User: How does a binder grip a site where positively charged arginines lie beside small hydrophobic patches and an exposed loop? The target is a DNA-binding transcriptional regulator of the MerR family, and the design is a 69-residue minibinder.

Target: MTTGERPHAQDRQDRSASGTHLLSIGQLARQTGESIKAIRYWTDRGLLTCTRRPSGYRTYPVMSGSQVRFIRSAQAAGFSLDAVQQVLAIRQAGEQPCEHVKAELEAHLSAVRAQIAHLQALEVQVQARLAWAHQHPDPPCNGAGCVYLDVPQGA

Starting binder: SEAARAYKATAVVFKAVDPEGIRVYSKYKRLVAAGKGDSAEGRRVKKISDELQDLLDDLLNELEILAEQ

This is the structural model for those sequences.
Amino acid sequence: MTTGERPHAQDRQDRSASGTHLLSIGQLARQTGESIKAIRYWTDRGLLTCTRRPSGYRTYPVMSGSQVRFIRSAQAAGFSLDAVQQVLAIRQAGEQPCEHVKAELEAHLSAVRAQIAHLQALEVQVQARLAWAHQHPDPPCNGAGCVYLDVPQGA
Amino acid sequence: SEAARAYKATAVVFKAVDPEGIRVYSKYKRLVAAGKGDSAEGRRVKKISDELQDLLDDLLNELEILAEQ
């Protein structure tokens, strides 16, 4: 496991990473319970920052673990990766993202409530179609589709 | 042990790939420095470099797991 060139000795040590402030991609993945593929994906998307050594080897600061946990928490709360990226950018600019996060949570809650209302309206329509179907067994087929799907309301 | 044999086999592959990963990444950096990072050659070399670095990351992760056993 050598290149035969002296300029890469430090890079090889960084690939093997010891108890310093730097983690390999595998060490970060294991510490956070993530796959290497997830860590790589978030790095490529700009959600995690790595330093590349002259060899091309990825290293991560030890505090990257907290960023990974933040990404998972935000995804569990329904944030898009773009929203997560905006929050991380605000934090890196030295600003407090709390108002932005609050606004995102309120928008998400509003969207969830709209979906609930939509599903409740759909439930009512399905119930009406089933009630009609139970009162009209063996209806004539019209060839264009199923009459149970075209059922008028209230009859 | 099986872990020791797996480690040695994985290390052989790592040793074979690592110099190529370094060489291709260095080539990509030179292309970027020459303003050719977004050229057809630059994009092609970057793709190969990323694939080699992904493979090296996976091999190193396996070595680290095996070393802890």

Model: It has to cover the nonpolar surface while offering polar groups partners to replace water. Here, binder helix 1 meets the target loop around Pro54 and Ser55, while helix 2 presents acidic side chains to the target's Arg30, Arg40 and Arg58. All structures and binding outcomes here are computed, not measured. Each variant is made from, and compared with, the best design so far, called the reference.

User: What does D58M do?

Model: It is predicted to diminish binding. Binder Asp58, on helix 2, forms a salt bridge with target Arg40, and with methionine there the binder cannot be placed reliably. Losing the negative charge is the likely cause.

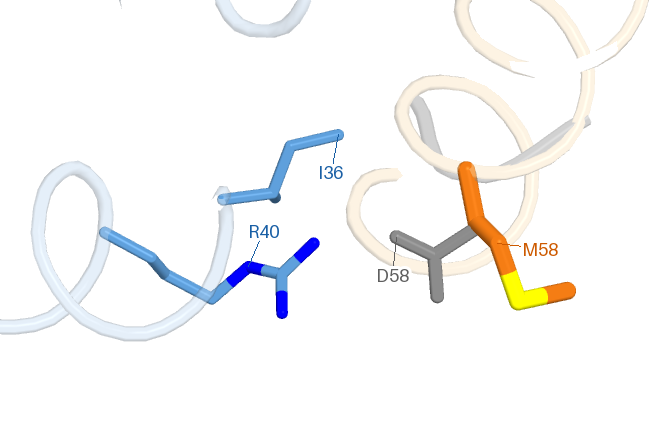
D58M near target Ile36 and Arg40, with the old side chain gray, the new one orange and target residues blue. These views use one predicted model apiece and draw its polar contacts as dashes; the discussion ignores those that don't recur across predictions.

User: And I22V with N61M?

Model: Computed binding goes down. In the reference, binder Ile22 touches target His8 and Ser55, while binder Asn61 rests against target Gly26 and Ile36 and hydrogen-bonds to Arg30. The variant has no dependable bound structure, and either mutation could be responsible.

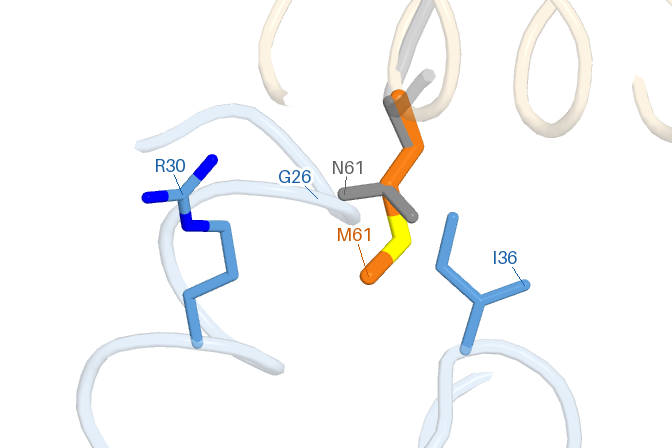
N61M beside target Gly26, Arg30 and Ile36.

User: What about K15R with N61L?

Model: This variant is predicted to bind worse, and its placement is uncertain. Binder Lys15 has no lasting contact with the target, so suspicion falls on Leu61, whose side chain cannot hydrogen-bond to target Arg30. The pairing leaves that unproven.

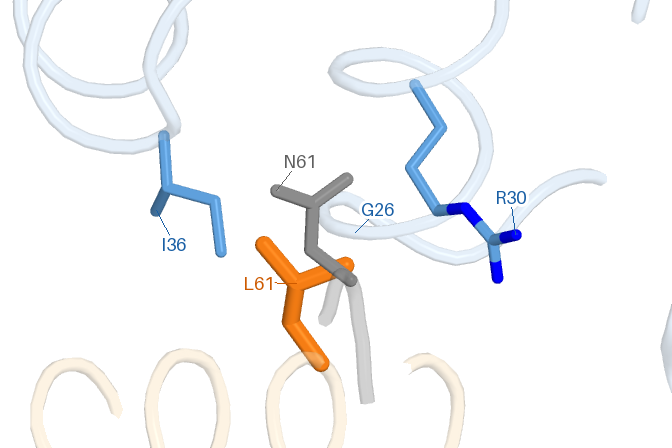
N61L with target Gly26, Arg30 and Ile36.

User: How do Y25F and Q53R fare together?

Model: They are predicted to destabilize the complex severely. Binder Tyr25 lies across target Arg52, Pro54, Ser55 and Gly56, and binder Gln53 hydrogen-bonds to the backbone of that serine. No clear binding mode remains. Removing the hydroxyl may matter, as may adding positive charge near the target's arginines.

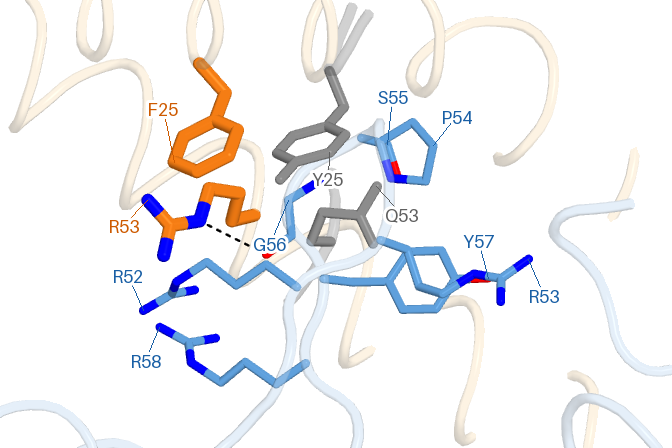
Y25F and Q53R along the target stretch from Arg52 to Arg58.

User: What happens with Y25E and K29M?

Model: Computed binding drops sharply, leaving no trustworthy arrangement. Glutamate replaces the ring that covers the target loop, and methionine cannot make binder Lys29's hydrogen bond to the backbone of target Pro54. Either could loosen helix 1. The starting design remains the reference.

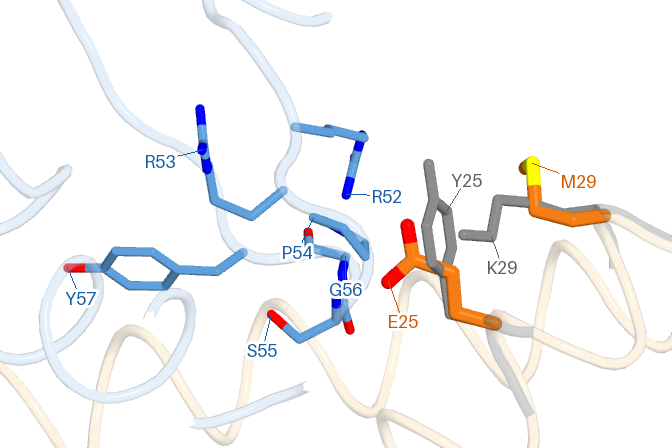
Y25E and K29M near target Arg52, Pro54, Ser55 and Gly56.

User: And D57E?

Model: It is predicted to boost binding and becomes the reference. Binder Asp57 touches target Ile25 and pairs with Arg58. Glu57 keeps both contacts and adds a salt bridge to target Arg40, probably because its extra methylene extends the carboxylate's reach. Binder Leu60 also gains contact with target Arg12.

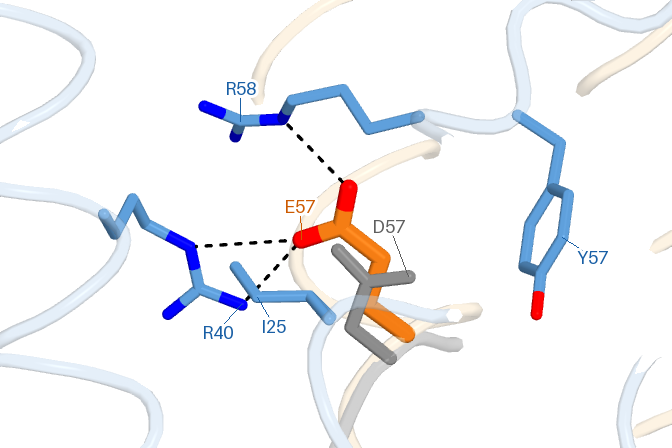
D57E among target Ile25, Arg40, Tyr57 and Arg58.

User: What comes of D54E with E68A?

Model: The pair is predicted to stabilize the complex, and both are carried forward. Binder Glu54 keeps the aspartate's packing and backbone hydrogen bond with target Arg40, but loses the salt bridge and sits near the like charge of target Asp44. Binder Ala68 gives up a glancing contact with target Arg30. These contacts do not explain the gain.

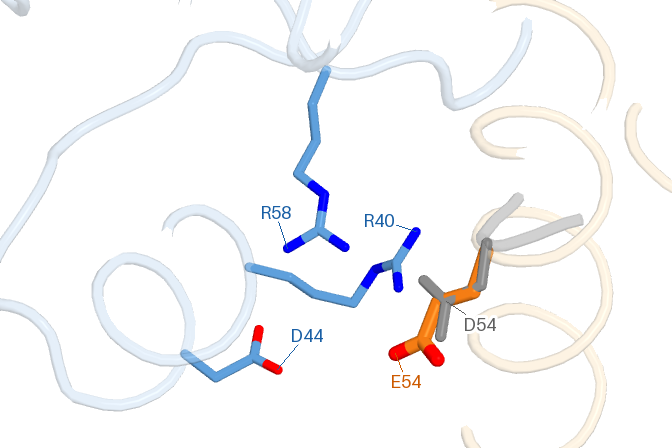
D54E beside target Arg40, Asp44 and Arg58.

User: How about A11S with I22V?

Model: This variant is predicted to bind better and takes over as the reference. Binder position 11 makes no consistent contact before or after. The smaller Val22 touches target Pro54 and Ser55, where isoleucine touches His8 and Ser55, and the binder shifts.

Binder Phe14 now meets target Tyr57, and binder Asp18 hydrogen-bonds to target Ser55. Binder Gln53 moves its hydrogen bond from the Ser55 backbone to target Arg52, while binder Tyr25 leaves Arg52 and Pro54. The new seating plausibly explains the gain, though neither mutation can take sole credit.

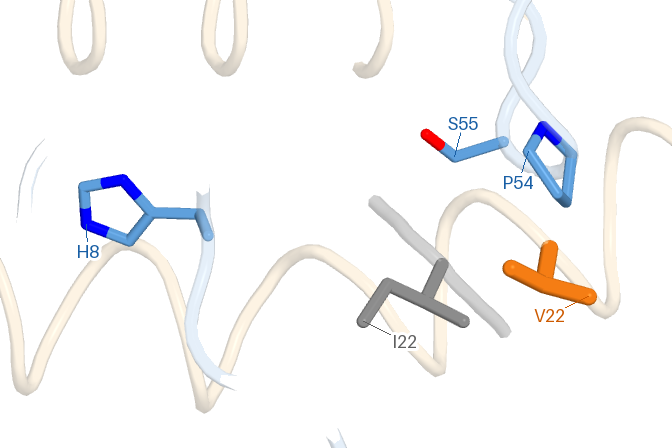
I22V with target His8, Pro54 and Ser55.

User: What is the effect of D18L?

Model: It is predicted to diminish binding greatly. Leucine cannot reproduce binder Asp18's hydrogen bond to target Ser55, and the binder no longer has a well-defined position. As this is the only mutation, that polar contact appears important for holding helix 1.

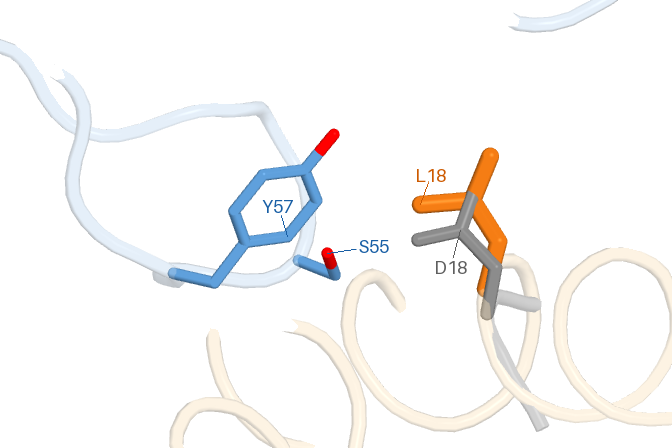
D18L near target Ser55 and Tyr57.

User: And N61I?

Model: Computed binding goes down. Binder Ile61 still lies against target Gly26 and Ile36 but lacks the hydrogen bond to Arg30. The binder also moves: its Phe14 and Asp18 leave target Tyr57 and Ser55 for Arg15, and its Val22 leaves target Pro54. This suggests that Asn61, on helix 2, helps position helix 1 as well.

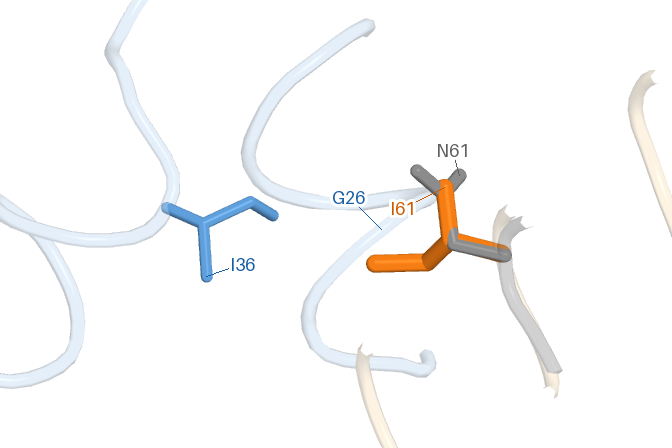
N61I against target Gly26 and Ile36.

User: What do S11T and F14W do?

Model: Predicted binding is essentially unchanged, so the reference stays. Binder Thr11, like serine, has no regular partner, and Trp14 rests on target Tyr57 as phenylalanine does. Binder Leu60 picks up target Ser24. The larger ring seems tolerated, with no evident benefit.

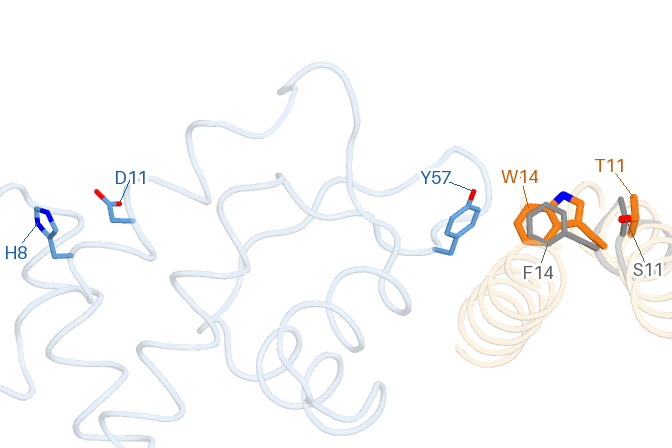
S11T and F14W with target His8, Asp11 and Tyr57.

User: What about D18R with Q53I?

Model: The variant is predicted to bind far worse, with no credible docking. In the reference, binder Asp18 hydrogen-bonds to target Ser55, while binder Gln53 hydrogen-bonds to target Arg52 and touches Gly56 and Tyr57. Arginine reverses a charge facing a basic surface, and isoleucine removes an amide. Both may contribute.

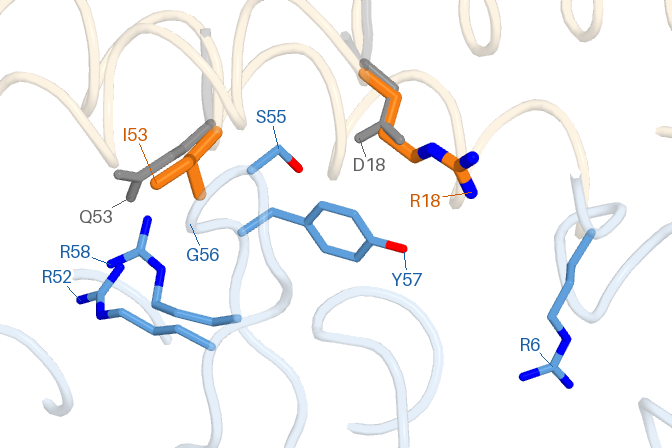
D18R and Q53I near target Arg52, Ser55, Gly56 and Tyr57.

User: And V22I with N61L?

Model: Together they are predicted to destabilize the complex markedly. Binder Ile22 keeps target Ser55 but loses Pro54, and binder Leu61 keeps target Ile36 but loses Gly26 and the Arg30 hydrogen bond. The binder slides, with Tyr25 and Gln53 resuming their starting contacts and Phe14 and Asp18 losing their partners. The pair seems to undo the reference's seating.

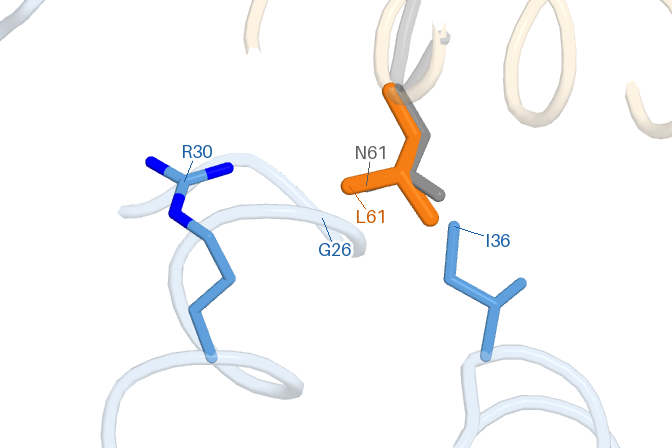
N61L beside target Gly26, Arg30 and Ile36.

User: How do L60H and N61Q compare with the reference?

Model: Computed binding falls steeply. Binder His60 hydrogen-bonds to target Tyr57 in place of leucine's nonpolar contact. Binder Gln61 retains an amide, yet touches only target Ile36, losing Gly26 and Arg30. The binder shifts, and its Phe14, Asp18 and Val22 lose contacts. Glutamine may be too long for this spot, although histidine could share the blame.

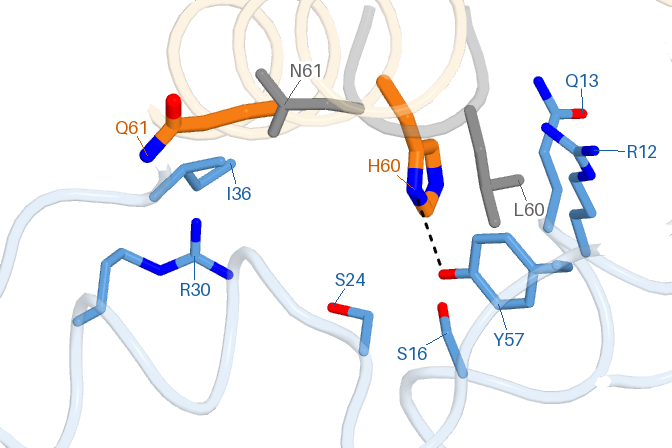
L60H and N61Q with target Ser24, Arg30, Ile36 and Tyr57.

User: What happens with D58V?

Model: It is predicted to diminish binding. Binder Val58 has no persistent contact to replace the salt bridge with target Arg40, and a new contact between binder Leu60 and target Ser24 does not compensate. As with methionine, the missing charge is the probable cost.

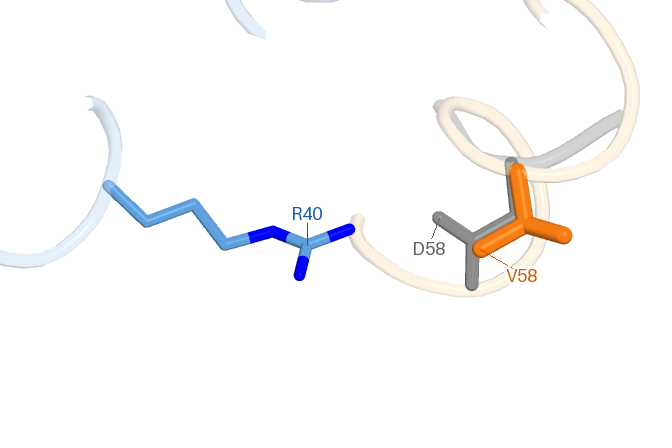
D58V beside target Arg40.

User: And E54D?

Model: This reversion is predicted to bind much worse. Binder Asp54 keeps the packing and backbone hydrogen bond with target Arg40 and even adds salt bridges to Arg40 and Arg58. However, the binder moves, and its Phe14, Asp18 and Val22 lose target Tyr57, Ser55 and Pro54, respectively. Other contacts form, including binder Tyr25 with target Arg52 and Pro54. The shorter acid may gain local pairing at the expense of the overall fit.

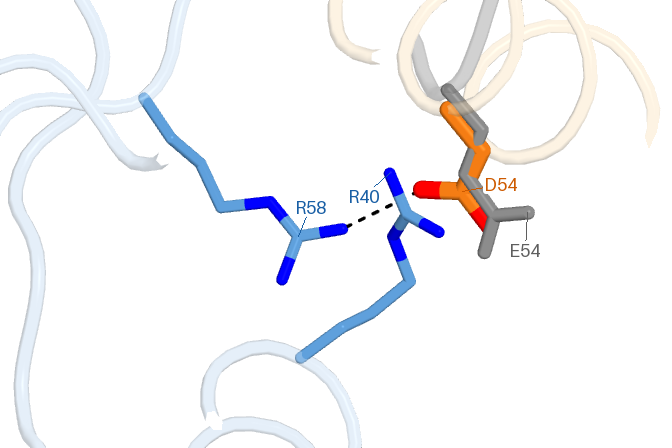
E54D with target Arg40 and Arg58.

User: Which design comes out best overall?

Model: The one carrying A11S, I22V, D54E, D57E and E68A. It is predicted to bind far better than the start, with a confidently modelled interface.

Final binder: SEAARAYKATSVVFKAVDPEGVRVYSKYKRLVAAGKGDSAEGRRVKKISDELQELLEDLLNELEILAAQ

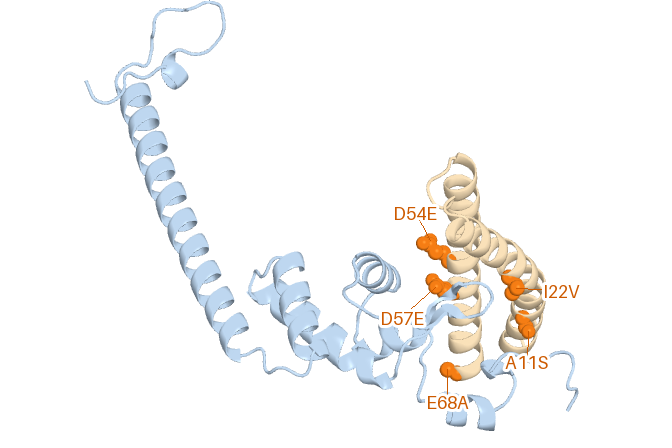
The whole final complex, with the target pale blue, the binder pale orange and side chains that differ from the start as orange spheres.

User: What does this target want from a binder?

Model: The predictions favor an acidic face on helix 2, with side chains of particular lengths. Glutamate is preferred at binder positions 54 and 57, where Glu57 spans target Arg40 and Arg58, and binder Asp58 also pairs with Arg40. Binder Asn61 combines a compact fit with a hydrogen bond to target Arg30. Binder Glu64 pairs with that arginine too, though no variant tests it.

Around the target loop, the favored design surrounds target Tyr57 with the binder's nonpolar Phe14, Leu56 and Leu60. Its small Val22 and aromatic Tyr25 cover the loop, while its Asp18 and Gln53 hydrogen-bond to target Ser55 and Arg52. Support for binder positions 14, 22, 25, 53 and 60 rests on contacts and paired mutations, so it is less certain.

The predictions disfavor hydrophobic replacements at binder positions 18, 58 and 61, and the variants bringing arginine to 18 or 53. They also disfavor shortening Glu54, where extra salt bridges appear to be worth less than keeping both helices seated.